The target is a putative nucleotidyltransferase from Halanaerobium.

Target sequence: MQSGGKMLNREEIEKKVVEYFSKYTEVSAVYIFGSFNMDRFNDNSDLDLALIYFEAADKFEKFNLKLEFMAGLEKLLGRNIDIVDFVSADLKLKHKILDGKLIYCTDQSRRVKLEKKAILNYIDMKRFYDIYEKKLGKGF

Starting binder sequence: VEEEYPVSEALRLIRQLKDSSSPKSLRALLRRFAIIIQDPKTPKTKRKLNRAFFEAFLKAERRLRALRR

In silico complex, binder last:
């Protein structure tokens, strides 16, 4: 009986993903988010990963790595893999990623700076939205 | 067998990006391209194929974003 009886091999998935990315200096952090952290996660669920790349990587290099990671991890894990670049994600998506689980990190300082900026920007966006909605709603 | 057609299938997927009508179909094309281009039987010219797919994928994303708002 697996100790993670809610989802088959969650701990094994995390271990395999960490071991996979530990071979790539181009990746400094990995999050698992989305359905992985929910009760409905199963053998047919996609695995949603968010990455913080090494700072010097350009967009095309990140795209080439994304293709390599999607194919390699699908082969390793037997399921569809979605990969997102944390830095280029919009604020709503960054918030969703941060509700997930950080499983790998080699540059804590860079990661913490990016997370703090994303959290603060998200809070500002929500306050801005609330102010506009209240003012527009009062005009009716 | 599907593995002996990696270049023609890659080109077909690139063409399909122009007609993609949803984010879901875009993700499906991306996944299929990733599998084909990483196949060891794919020719060494894959850098050009990756560039072509990348550029078409960005155009498709912009188009779909514009159609929504």
């Amino acid at each position: 009986m697996q100790s993670g009886g809610k989802m088959l091999n969650r701990e094994e998935i995390e271990k395999k993903v960490v071991e996979y990315f530990s071979k790539y200096t181009e990746v400094s952090a990995v999050y698992i988010f989305g359905s992985f952290n929910m009760d409905r996660f199963n053998d047919n669920s996609d695995l949603d990963l968010a990455l913080i790349y090494f700072e010097a990587a350009d967009k095309f290099e990140k795209f080439n790595l994304k293709l390599e990671f999607m194919a390699g991890l699908e082969k390793l894990l037997g399921r569809n893999i979605d990969i997102v670049d944390f830095v280029s994600a919009d604020l709503k998506l960054k918030h969703k990623i941060l509700d997930g689980k950080l499983i790998y990190c080699t540059d804590q300082s860079r990661r913490v700076k990016l997370e703090k900026k994303a959290i603060l920007n998200y809070i500002d966006m929500k306050r801005f939205y609330d102010i506009y909605e209240k003012k527009l709603g009062k005009g009716f | 067998v599907e593995e002996e057609y990696p270049v023609s299938e890659a080109l077909r997927l690139i063409r399909q990006l122009k007609d993609s009508s949803s984010p879901k179909s875009l993700r499906a094309l991306l996944r299929r391209f990733a599998i084909i281009i990483q196949d060891p039987k794919t020719p060494k010219t894959k850098r050009k194929l990756n560039r072509a797919f990348f550029e078409a994928f960005l155009k498709a994303e912009r188009r779909l974003r514009a159609l929504r708002r």

All structures and outcomes here are computational predictions, and none comes from an assay.

The first step is A52R, in the binder's third helix. Taken alone, this variant is predicted to bind the target far less tightly than the incumbent, which is the starting design. A52 has no steady contact with the target, and the arginine variant cannot be placed with confidence, so contacts do not explain the loss. One possibility is that a long, charged side chain disturbs the binder's own packing.

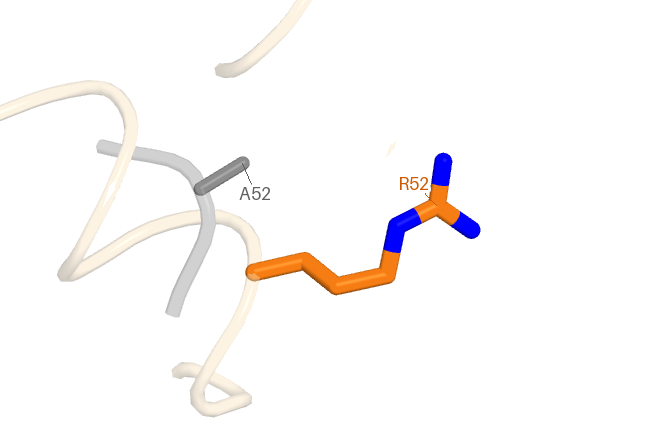
Binder mutation A52R, with the old side chain gray and the new one orange; target residues are blue in these close-ups, but none is near enough to appear here. In every panel, a dashed line is a polar contact in that particular model; only those that persist from model to model count as bonds in the text.

Next come R27D, R31L, I37A and F53L. Applied to the incumbent, they are predicted to strongly disfavor binding. The binder's R31, in the second helix, makes a salt bridge with target E74 and a hydrogen bond to target N80, and a leucine side chain can do neither. R27 only grazes target D82, but aspartate would put like charges near each other. I37A and F53L shrink the side chains resting on target L67 and F63. No reliable pose emerges, and any of these changes could be responsible.

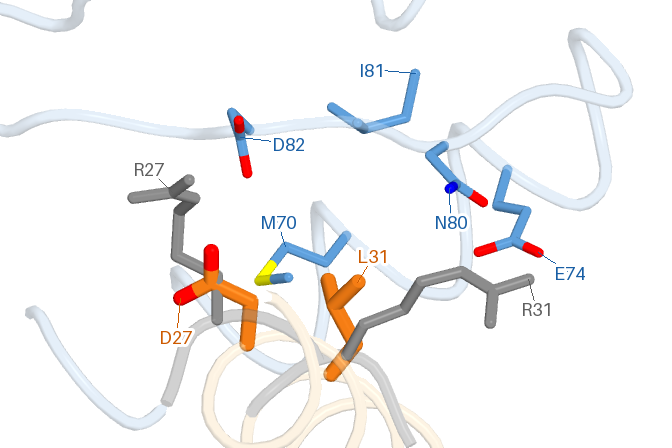
R31L and R27D, overlaid on the earlier pose, near target M70, E74, N80, I81 and D82.

With F33H, in the second helix, predicted affinity goes down sharply. The binder's F33 packs against target L67, whereas the histidine variant has no dependable placement. Histidine keeps a ring but is smaller and more polar, which probably makes it a poor partner for a purely hydrocarbon side chain.

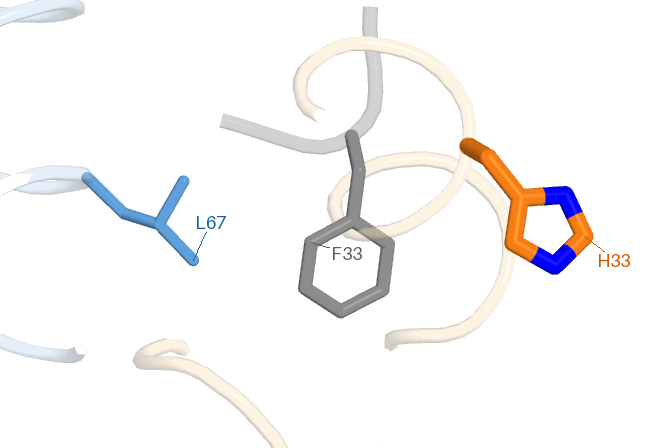
F33H beside target L67.

A variant combining R31H, R47K, F53Q and F54A is set against the incumbent, and its modelled binding is far inferior. In the binder's third helix, F53 lies on target F63, and F54 spans target K59, F60 and F63. Glutamine and alanine give up both aromatic rings. Histidine is shorter than R31 and mostly uncharged, so it is unlikely to sustain the salt bridge with target E74. R47K looks milder, keeping the charge of a residue that just brushes target F60. The pose is uncertain, and the effects cannot be separated.

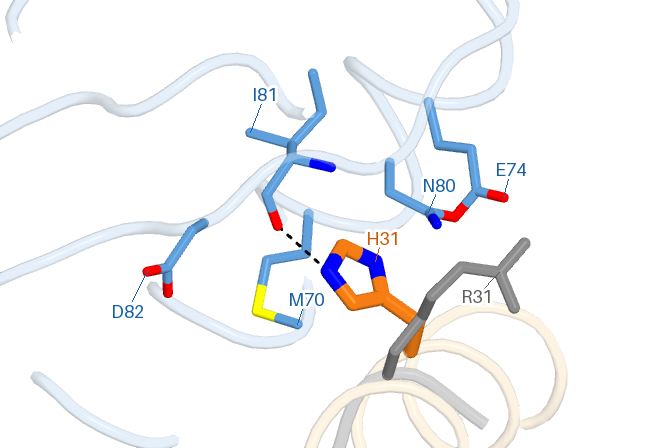
R31H near target M70, E74, N80, I81 and D82.

It seems from the prediction that I37L, when placed in the incumbent, is very unfavorable to binding. The binder's I37 packs on target L67 from the second helix, and with leucine the complex is no longer confidently modelled. The two residues match in size and are both hydrophobic, so shape may be what matters: isoleucine branches next to the backbone, and leucine one carbon further out.

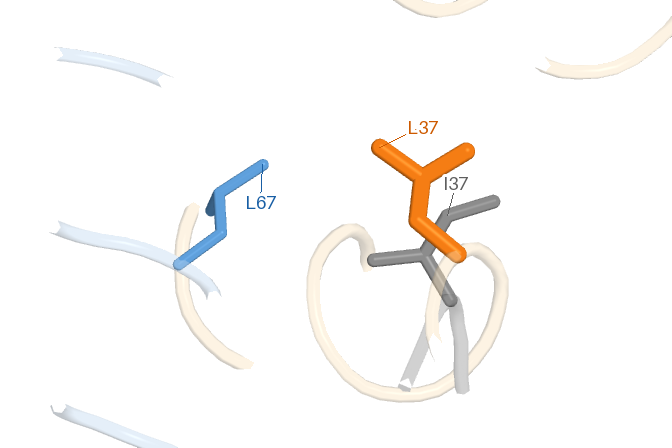
I37L next to target L67.

The following step brings I35L, I37V, R51F and F57Y. With these taken together, the design is predicted to bind more tightly than the incumbent. Binder I35 barely reaches target A71 and E74, while L35 packs against both. Y57 likewise settles against target F63, which F57 only skims. F51 keeps the contact that R51 has with target F60, now as one aromatic ring against another. V37 retains the branch next to the backbone but largely withdraws from target L67. Fuller coverage of the target's nonpolar surface plausibly explains the gain, though no mutation can be credited individually. All four are carried forward in the new incumbent.

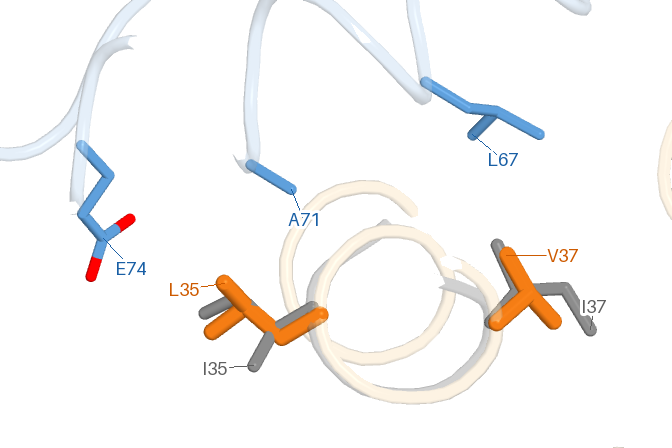
I35L and I37V with target L67, A71 and E74.

Applied to this incumbent, R27I, F33M, F51A and F54V heavily disfavor binding in the model. The binder loses the rings that meet target L67 (F33), target F60 (F51) and the K59, F60 and F63 patch (F54), as well as the charge near target D82 (R27). The replacements are all nonpolar, yet no convincing pose results. This suggests that hydrophobicity without the matching size and shape is not enough.

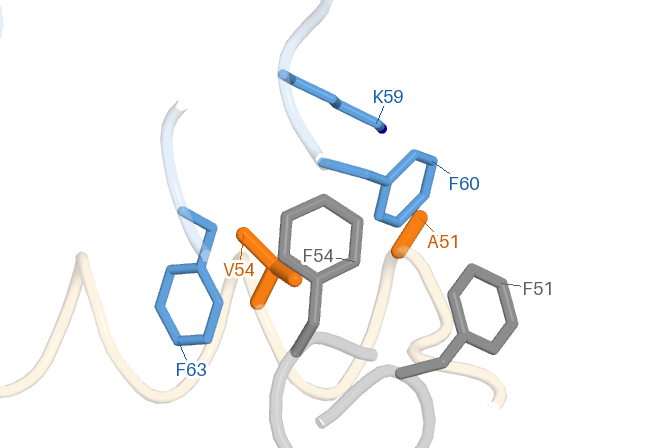
F54V and F51A opposite target K59, F60 and F63.

For the variant with R27Y, F51V, F53Y and F54L, predicted affinity falls steeply. Valine and leucine offer less surface than the binder's F51 and F54 present to target F60 and its neighbors. F53Y adds a hydroxyl to a ring that packs on target F63, and R27Y removes the positive charge near target D82. The lost rings are reasonable suspects, but the variant's placement is too uncertain to show what goes amiss.

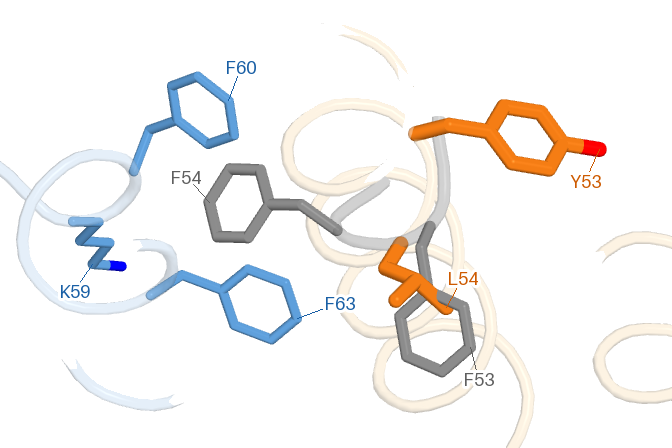
F54L and F53Y, overlaid on the earlier pose, with target K59, F60 and F63.

The D19G variant, altered in the binder's first helix, is compared with the incumbent, and its computed binding proves much weaker. D19 makes no lasting contact with the target, and the variant has no trustworthy pose, so the interface offers no explanation. Glycine tends to destabilize helices and may loosen the fold that supports the binding face.

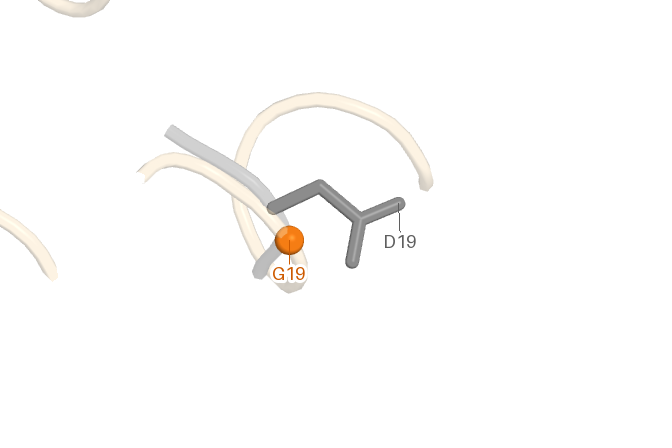
D19G, overlaid on the earlier pose, with no target residue close enough to draw.

The set F33I, L35I, N50L and F54S, placed in the incumbent, appears in the model to be highly unfavorable to binding. The binder's N50 packs against target F60 and L67 while hydrogen bonding to target N64, a bond that leucine's side chain cannot make. F54S swaps the ring over target K59, F60 and F63 for a small polar group. F33I removes the ring on target L67, and L35I restores the residue that hardly reached target A71 and E74. No confident complex is obtained, and the blame cannot be divided.

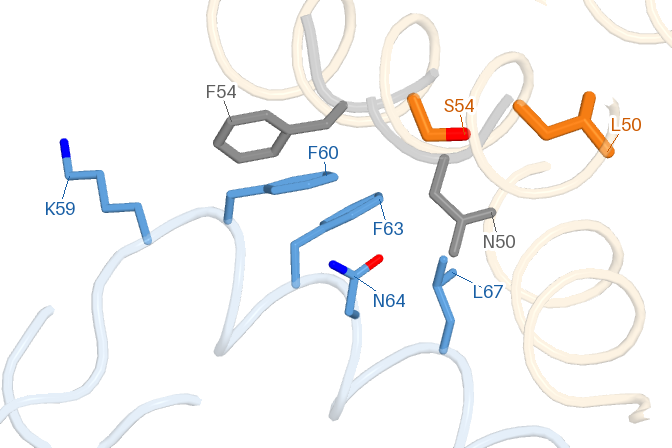
F54S and N50L, overlaid on the earlier pose, with target K59, F60, F63, N64 and L67.

Taken alone, the L30T variant is expected to bind the target about as tightly as the incumbent. From the second helix, the binder's L30 packs against target F63, K66 and M70. The shorter threonine keeps only M70, and binder N50 also loses touch with target L67. The remaining interface apparently absorbs these losses in this background. With no predicted gain, the incumbent keeps leucine.

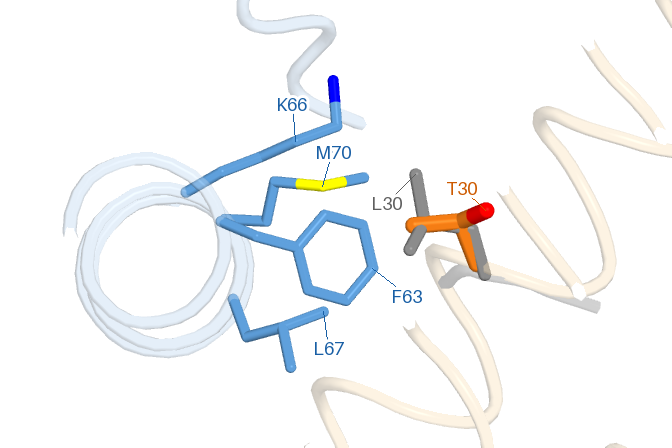
L30T with target F63, K66, L67 and M70.

Introduced together, L30V, A34F, V37L and Q38W are expected to disfavor binding severely. The binder's A34 sits against target L67, and its Q38 lies across target L67, E68 and A71, so large rings at these positions could crowd the target helix. L30V shortens the side chain that reaches target F63, K66 and M70. V37L, at the edge of target L67, installs the leucine that fared badly by itself. Crowding remains a guess, since the variant has no reliable pose.

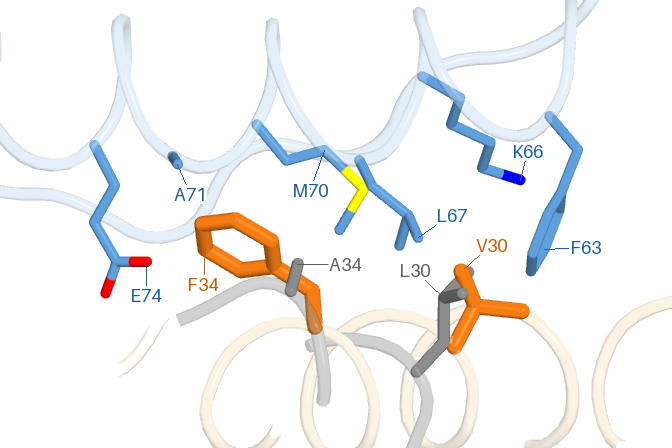
L30V and A34F facing target F63, K66, L67, M70, A71 and E74.

With Q38A, predicted affinity goes down. Where the binder's glutamine packs along target L67, E68 and A71, alanine only just touches A71, and binder N50 again loses its contact with L67. The length of glutamine probably helps cover this edge of the site, so Q38 stays.

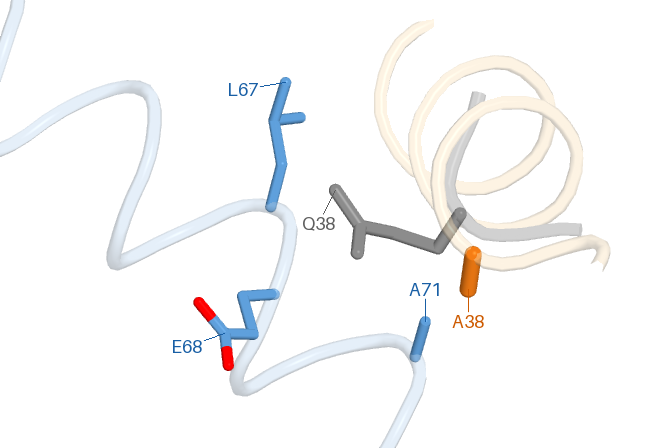
Q38A beside target L67, E68 and A71.

The P43K variant, changed in the binder's third helix, is set against the incumbent, and its predicted binding is superior. Neither proline nor lysine makes a steady contact with the target, and binder Q38 actually gives up its packing on target L67 and E68, so the contacts do not account for the gain. Replacing the rigid proline may let the helix settle differently, or the added charge may act at a distance. K43 is carried forward in the new incumbent.

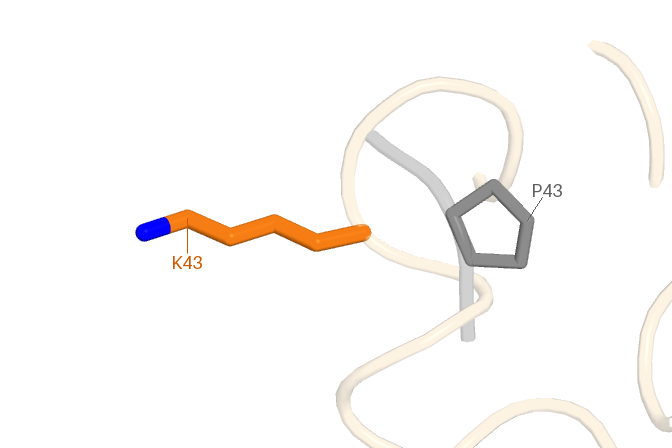
P43K, with the old binder overlaid on the new pose and no target residue near enough to show.

It seems from the modelling that R31K, R47M, F51D and F54I, placed in this incumbent, are deeply unfavorable to binding. Binder residues R47, F51 and F54 all pack on target F60 at this stage. Methionine drops the charge of the first, aspartate puts a negative charge beside the target's ring, and isoleucine lacks the flat face of F54. Lysine keeps the charge of R31 but not the branched head that suits it to engaging both target E74 and N80. The pose is unresolved, and no single cause can be picked out.

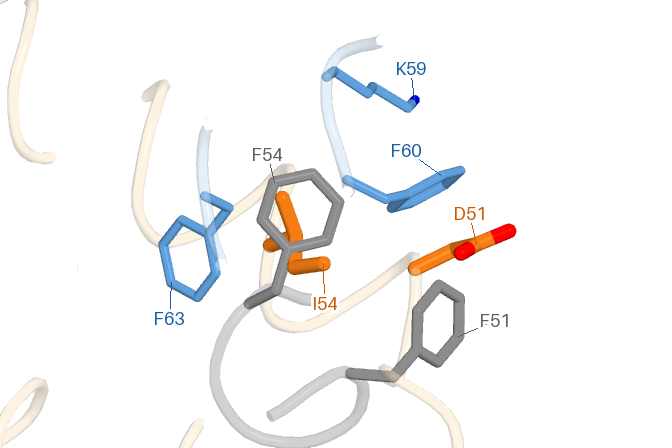
F54I and F51D with target K59, F60 and F63.

L30T is then tried on the incumbent that carries K43. This time the variant is predicted to bind the target far less tightly. The binder's L30 here packs against target F63 and M70, and the threonine variant cannot be docked with confidence. The same mutation was about neutral before P43K. Perhaps the interface has less to spare now that Q38 covers less of the target, though the contacts cannot establish this. Tolerance in one background evidently need not transfer to another.

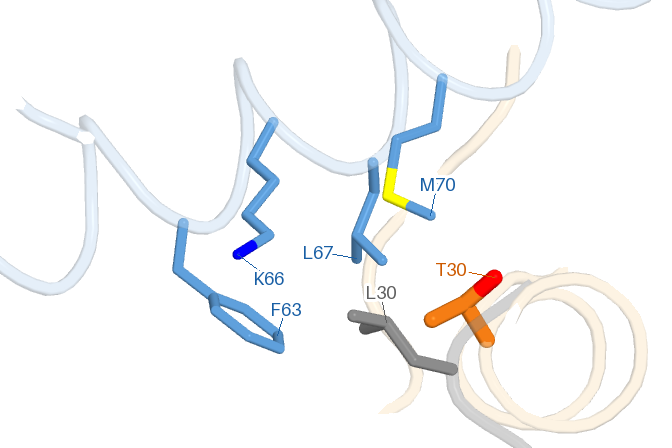
L30T, overlaid on the earlier pose, with target F63, K66, L67 and M70.

The best design overall carries I35L, I37V, P43K, R51F and F57Y. It has a confidently modelled interface and is predicted to bind far better than the starting design.

Final binder sequence: VEEEYPVSEALRLIRQLKDSSSPKSLRALLRRFALIVQDPKTKKTKRKLNFAFFEAYLKAERRLRALRR

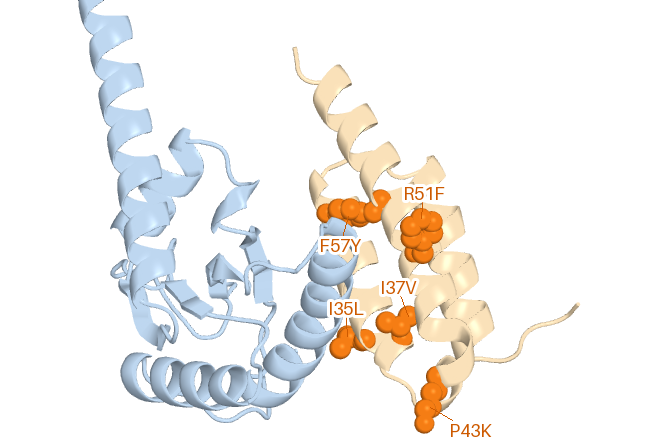
The whole final complex, with the target pale blue, the binder pale orange and the side chains that differ from the start as orange spheres.

For this target, the predictions favor a binder that covers the helical face from K59 to E74 with closely fitted, mostly nonpolar side chains. Around target K59, F60 and F63, they favor aromatic rings at binder positions 51, 53 and 54, with R47 alongside, although these positions were only ever changed in groups. Target L67 is best met by binder F33 and a small A34. Binder L30 covers target F63 and M70, L35 covers A71 and E74, and Q38 is preferred to alanine beside A71. The polar anchors to keep are binder R31, paired with target E74 and N80, and binder N50, paired with target N64. V37, Y57 and K43 belong to the favored design without being firm contacts in its final model.

The predictions argue against histidine at binder position 33, leucine at 37 and threonine at 30 alongside K43. Less directly, they argue against stripping the aromatic cluster or putting bulky rings at 34 and 38. Positions away from the target need care too, since A52R and D19G each bring a large predicted loss.